Target, a DUF4404 family protein from Xanthomonadaceae: MKTLSDIDAMLEGLRGRLEALLAERPRETVLDAFSEEAKPLIEQVPEEHDAYVQDRVHRLLVAAELIPDESPTG

Starting antibody Fv, numbered sequentially along each chain: VH: QVQLVQSGAEVKKPGSSVKVSCKASGGTFSAYSYSWVRQAPGQGLEYLGYINVFFGKTRYNQKFKGRVTITADKSTSTAYMELSSLRSEDTAVYYCARNGYGIFNRPSLAYWGQGTMVTVSS VL: DVVMTQSPLSLPVTLGQPASISCRSSQSLLRSKGNTYLYWFQQRPGQSPRRLIYKVSNRASGVPDRFSGSGSGTDFTLKISRVEAEDVGVYYCMQSSEDPPTFGQGTKLEIK

Here is the predicted structure of the unmutated complex.
Amino acid sequence: MKTLSDIDAMLEGLRGRLEALLAERPRETVLDAFSEEAKPLIEQVPEEHDAYVQDRVHRLLVAAELIPDESPTG
Amino acid sequence: QVQLVQSGAEVKKPGSSVKVSCKASGGTFSAYSYSWVRQAPGQGLEYLGYINVFFGKTRYNQKFKGRVTITADKSTSTAYMELSSLRSEDTAVYYCARNGYGIFNRPSLAYWGQGTMVTVSS
Amino acid sequence: DVVMTQSPLSLPVTLGQPASISCRSSQSLLRSKGNTYLYWFQQRPGQSPRRLIYKVSNRASGVPDRFSGSGSGTDFTLKISRVEAEDVGVYYCMQSSEDPPTFGQGTKLEIK
């Protein structure tokens, strides 16, 4: 079982991977590459934290300008 | 502005298949989930399934066990739904819908296509 | 499957008057962290559905503030404070707390 602390560490790791991917490859390839790396980690998240993790990953993608900053009407 | 534009109306015979397209614009296609919902004439709404394009993951309503296939083409920003072994009770308007926020698997159906009428008759 | 039951199924309303639509689920829709995945949709005559309310009480972008949602557990309500002519149509609740997502039967709102 992952604690919230474990999940926050995972999310910080994903942030670092996204930054590295943006630096190392063409921008148009980053989203697919990031999704392949993120998938196995996110699949380990307990259901009770699922919405939190999906929101935080969404915010990472917005901050990287890979998806538009949309209203949290979600 | 998010837009979902679906393929045109279809008339099919029982036992055949139909594949409906849903072209998305106004967002990053690969970041979202796309759901399919149908509405028989004069009836309510029925959920078929989704594809999460970010993870490449699909999930289907077990009611349609083995008859529905949902796919996506990232190069054309188009989601597809194929329904096989058609019956007269499959006559309906078929809608695609996109989640409104994030890479969520859980359907929220924020934006809808215009619908595609599929008529199954002998 | 979770059964969603709407009442009334037909709702004639005088222009400018309030309207209230009930939606009841066959089991609690409460999930972890207090999330409740209950949604309201409007389908005007001849049109696609349009999302009005997400997660019980949050208005979707572009939805007038005369629409509000409330409820918890198994009982949910959509309210329209002052019905306008463009509000004519069928209203559906939907849950996605449990798989598969399921819709209520619809409530047809008409101006009398």

All structures and effects here were computed, and none was confirmed by experiment.

## Variant 1

Heavy-chain F104I + light-chain Y54H replaced rings resting on target Q54 and on target T73 and G74, respectively. The variant was predicted to associate more readily than the starting design and became the running best. The isoleucine kept the Q54 contact, suggesting no ring was needed there, while the histidine hydrogen-bonded to the target's P72 backbone. Neither mutation was tested alone.

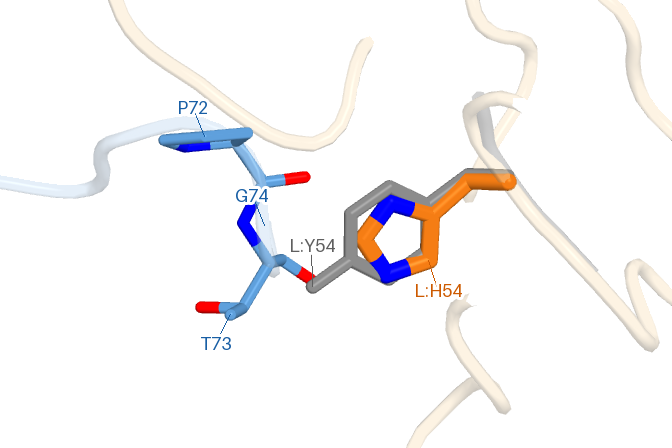
Light-chain Y54H beside target P72, T73 and G74, with the old side chain gray, the new orange and target residues blue. These views use one predicted model apiece and draw its polar contacts as dashes; the text goes by what most predictions agree on, which may be fewer bonds.

## Variant 2

Heavy-chain F54Q + R59K changed a phenylalanine nestled among target L31, F34, S35, V57 and L61, and an arginine grazing target E47. Predicted binding went down sharply. No reliable pose emerged, but polar glutamine would probably suit that largely hydrophobic patch poorly.

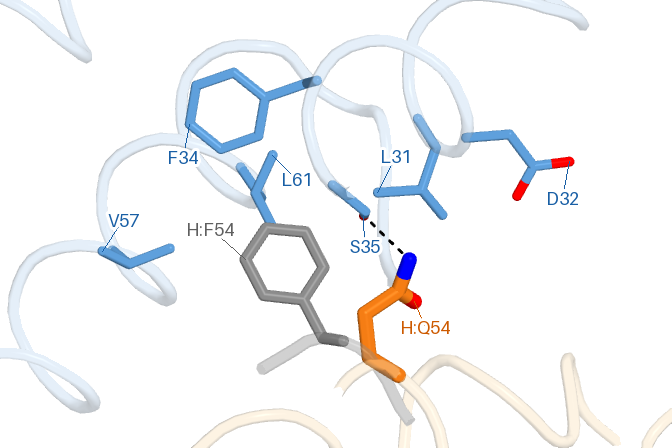
Heavy-chain F54Q with target L31, F34, S35, V57 and L61.

## Variant 3

Heavy-chain G56D + Y101F altered residues that only brushed the target, the glycine at K39 and the tyrosine at E70 and S71. In silico, affinity improved, and both mutations were carried forward. The aspartate stayed peripheral, while in a shifted pose the phenylalanine lay against target Q54, V57, H58, L61 and I67. Losing the hydroxyl may have made the ring easier to bury.

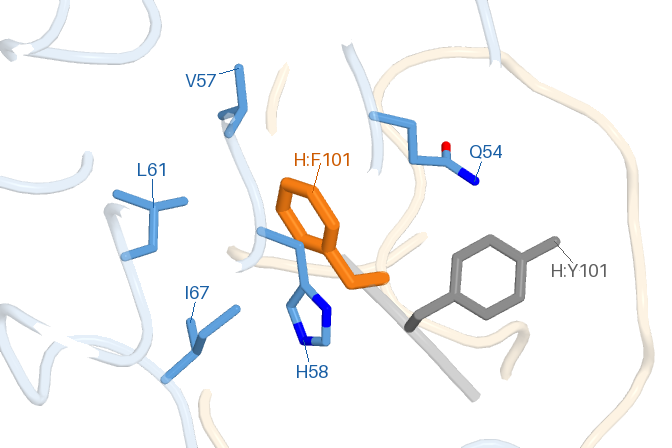
Heavy-chain Y101F with target Q54, V57, H58, L61 and I67.

## Variant 4

Heavy-chain Y32K + F54S replaced a tyrosine skimming target I67, P68 and E70, and the phenylalanine on the target's L31 patch. The mutant was expected to bind far less avidly than the running best. Its pose was uncertain, though small, polar serine could plausibly have left the patch uncovered.

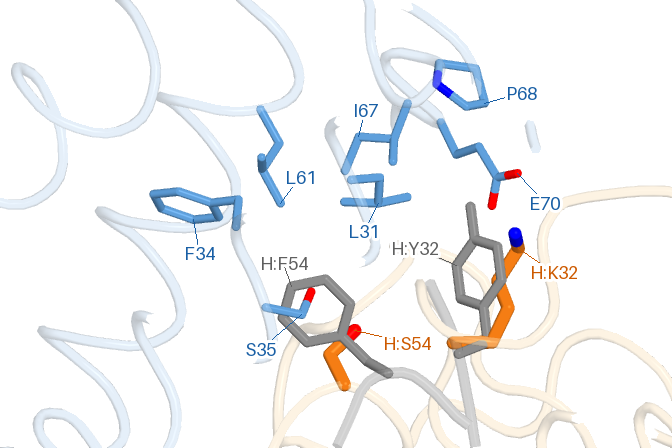
Heavy-chain Y32K + F54S with target L31, F34, I67 and E70.

## Variant 5

Heavy-chain I103V + light-chain S61R changed an isoleucine touching target I42, Q54 and V57, and a serine near target T73. Modelled binding was diminished. The pose moved, and neither new residue held a steady contact. Valine may have been too short, although the arginine could also have been responsible.

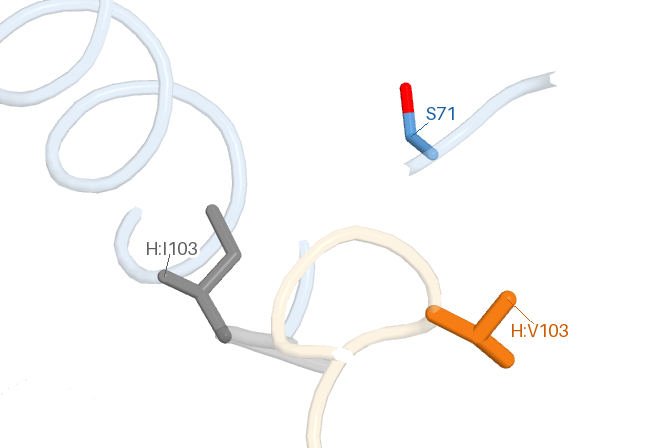
Heavy-chain I103V with target S71.

## Variant 6

Heavy-chain F54M + F55Y altered neighboring rings, the first on the target's L31 patch, the second on its K39 and I42. The variant was predicted to associate much less readily than the running best. Methionine reached only target S35, and tyrosine touched S35 and K39 but not I42. A flexible hydrophobic chain seemed a poor substitute for a flat ring.

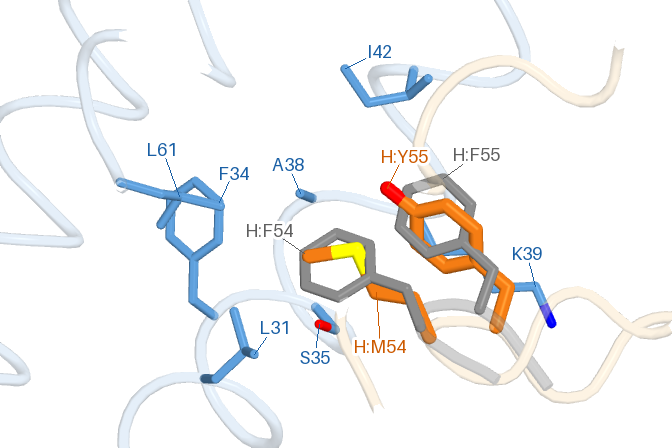
Heavy-chain F54M + F55Y with target L31, S35, K39 and I42.

## Variant 7

Light-chain R31F + N35H replaced an arginine salt-bridged to target E47 and an asparagine grazing target A51. Computed binding stayed about level, and the running best was retained. The new rings leaned on those same residues, perhaps offsetting the lost charge pair.

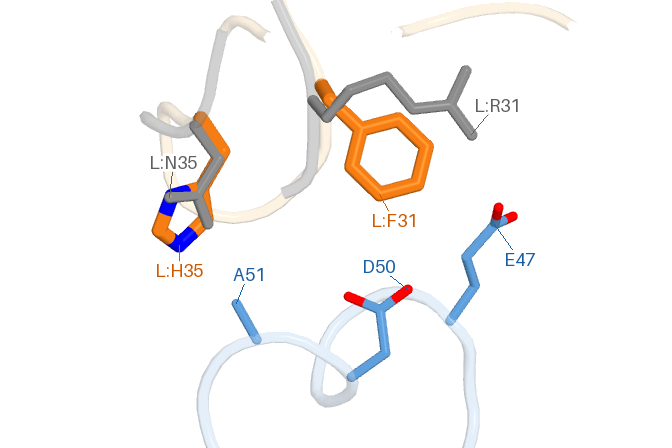
Light-chain R31F + N35H with target E47, D50 and A51.

## Variant 8

Heavy-chain F54L + R106K changed the ring on the target's L31 patch and another arginine paired with target E47. In silico, affinity declined steeply. The pose shifted, lysine found no stable partner, and leucine kept target L31 and S35 but missed F34 and L61. Preserving hydrophobicity and charge was apparently not enough when the shapes changed.

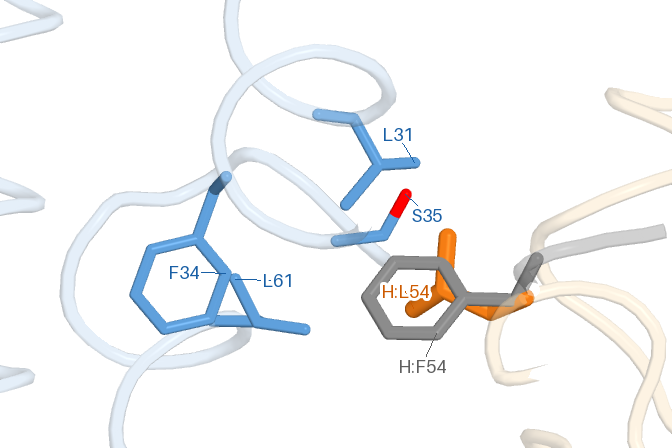
Heavy-chain F54L with target L31, F34, S35 and L61.

## Variant 9

Heavy-chain F101I + I103M replaced residues that together covered target I42, Q54, V57, H58, L61 and I67. The mutant was expected to bind far less avidly than the running best. In an altered pose, isoleucine touched only target E70 and methionine only V57, suggesting the loop had lost its hydrophobic fit.

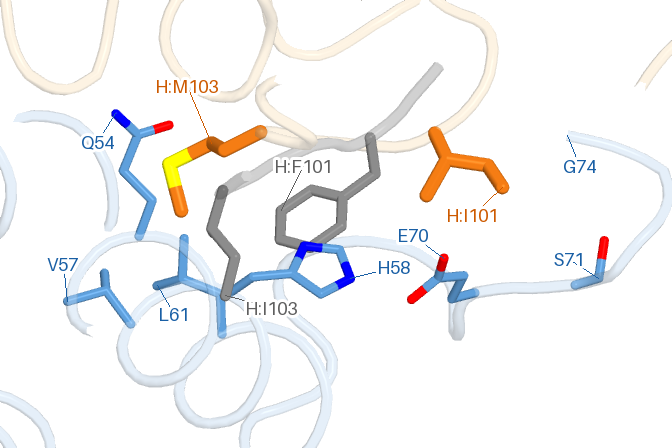
Heavy-chain F101I + I103M with target Q54, V57, H58 and E70.

## Variant 10

Heavy-chain R98S + light-chain S61G removed an arginine salt-bridged to target E70 and a serine brushing target T73. Modelled binding was greatly diminished. The pose moved, the new serine made no lasting contact, and glycine merely grazed target G74. The lost salt bridge was the likelier cause, though it was not isolated.

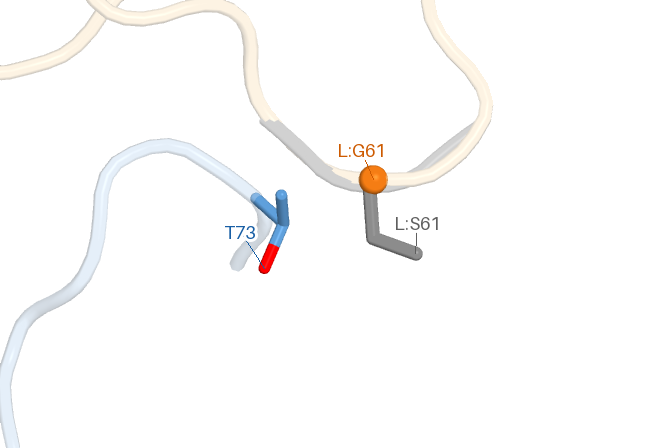
Light-chain S61G with target T73.

## Variant 11

Heavy-chain K57Y + light-chain S32R changed a lysine paired with target E43 and a serine against target E48. The variant was predicted to associate about as readily as the running best and was not kept. Tyrosine had no steady partner, while arginine touched E48 and bridged to target E47, so one salt bridge may have compensated for another.

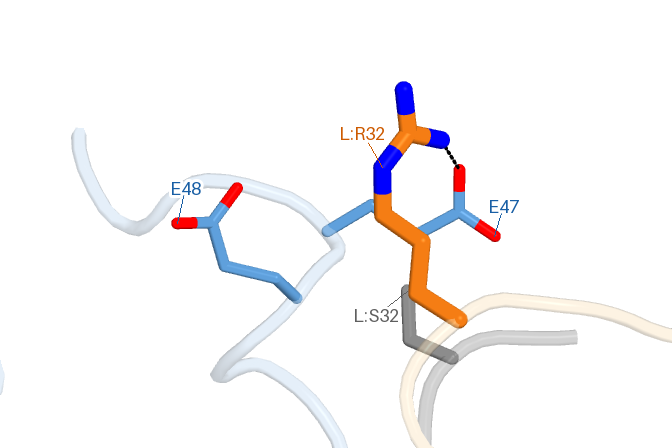
Light-chain S32R with target E47 and E48.

## Variant 12

Heavy-chain T28I + R106Y replaced a threonine that hydrogen-bonded to the target's L66 backbone and touched I67, and an arginine paired with target E47. Predicted binding went down. In a shifted pose, isoleucine met target L31 instead, and tyrosine held no stable contact. Either lost polar interaction could have mattered.

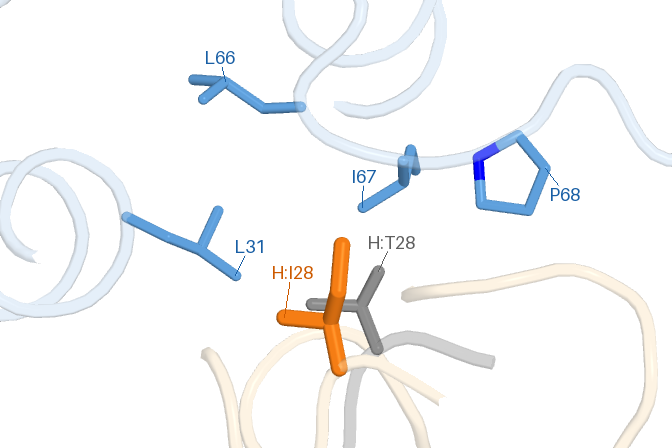
Heavy-chain T28I with target L31, L66, I67 and P68.

## Variant 13

Heavy-chain F55Y alone added a hydroxyl to the ring lying on target K39 and I42. In silico, affinity declined relative to the running best. Tyrosine kept the backbone hydrogen bond and packing with K39 but lost I42, which may have been the cost in this background.

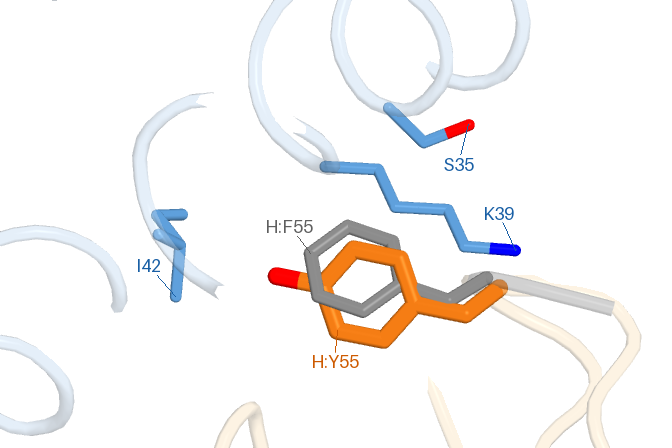
Heavy-chain F55Y with target S35, K39 and I42.

## Variant 14

Light-chain K33D + H54Y changed a lysine grazing target E48 and reverted the histidine bonded to target P72. The mutant was expected to bind more avidly and became the running best. Tyrosine rested on target P72 and G74, aspartate met E48, D50 and A51, and light-chain S32 gained a hydrogen bond to the E48 backbone. Closer packing may have outweighed repulsion between the aspartate and D50.

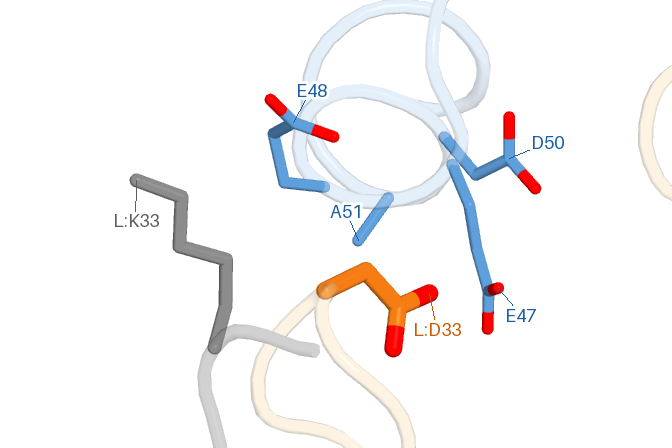
Light-chain K33D with target E47, E48, D50 and A51.

## Variant 15

Heavy-chain F55Y was made in the new background, where the phenylalanine touched target S35, K39 and I42. Modelled binding was enhanced, and the mutation was kept. This time tyrosine held both K39 and I42, while heavy-chain A31 and Y32 gained contacts with target H58. Retaining I42 may explain the contrast with variant 13, although the contacts did not show how the light-chain mutations allowed it.

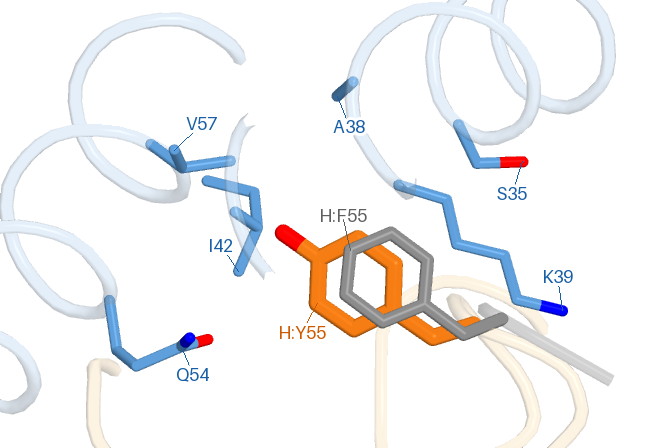
Heavy-chain F55Y with target S35, A38, K39 and I42.

## Variant 16

Heavy-chain T28V swapped hydroxyl for methyl on the threonine contacting target L66 and I67. The variant was predicted to associate less readily than the running best. Valine still touched I67 but lost the hydrogen bond to the L66 backbone. Because the two side chains are similar in size, this pointed to the hydroxyl, though contacts elsewhere also rearranged.

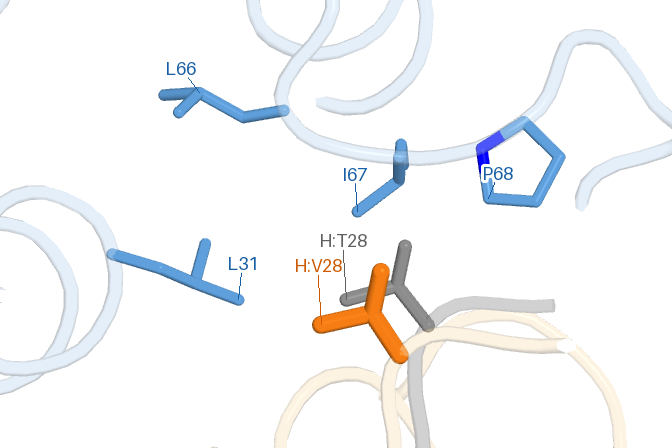
Heavy-chain T28V with target L31, L66, I67 and P68.

## What the predictions favored

Variant 15 was the overall best, with a confidently modelled interface and far better predicted binding than the start. It carried heavy-chain F55Y + G56D + Y101F + F104I and light-chain K33D.

Final sequence: VH: QVQLVQSGAEVKKPGSSVKVSCKASGGTFSAYSYSWVRQAPGQGLEYLGYINVFYDKTRYNQKFKGRVTITADKSTSTAYMELSSLRSEDTAVYYCARNGFGIINRPSLAYWGQGTMVTVSS VL: DVVMTQSPLSLPVTLGQPASISCRSSQSLLRSDGNTYLYWFQQRPGQSPRRLIYKVSNRASGVPDRFSGSGSGTDFTLKISRVEAEDVGVYYCMQSSEDPPTFGQGTKLEIK

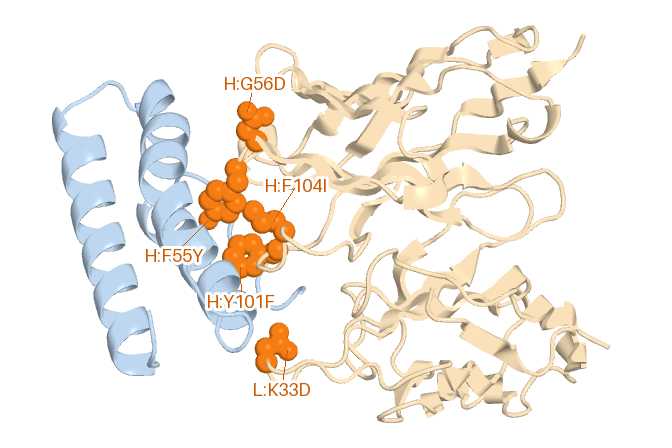
The final complex, with the target pale blue, the binder pale orange and side chains differing from the start as orange spheres.

The predictions favored phenylalanine at heavy-chain 54, covering target L31, F34, V57 and L61, and at heavy-chain 101, which finally lay around target H58, V62 and I67. Every variant replacing either phenylalanine fared far worse, though each carried a second mutation. At heavy-chain 55, they favored an aromatic ring reaching both target K39 and I42, with tyrosine's benefit depending on the background.

Around these rings, they favored a hydroxyl at heavy-chain 28 for the target's L66 backbone and, on evidence from paired mutations, isoleucine at heavy-chain 103 and arginines at heavy-chain 98 and 106 for target E70 and E47. Light-chain 31 to 33 tolerated changes of charge. The changes to avoid were trading the central rings for polar or aliphatic side chains and removing those polar anchors, even by substitutions that looked conservative.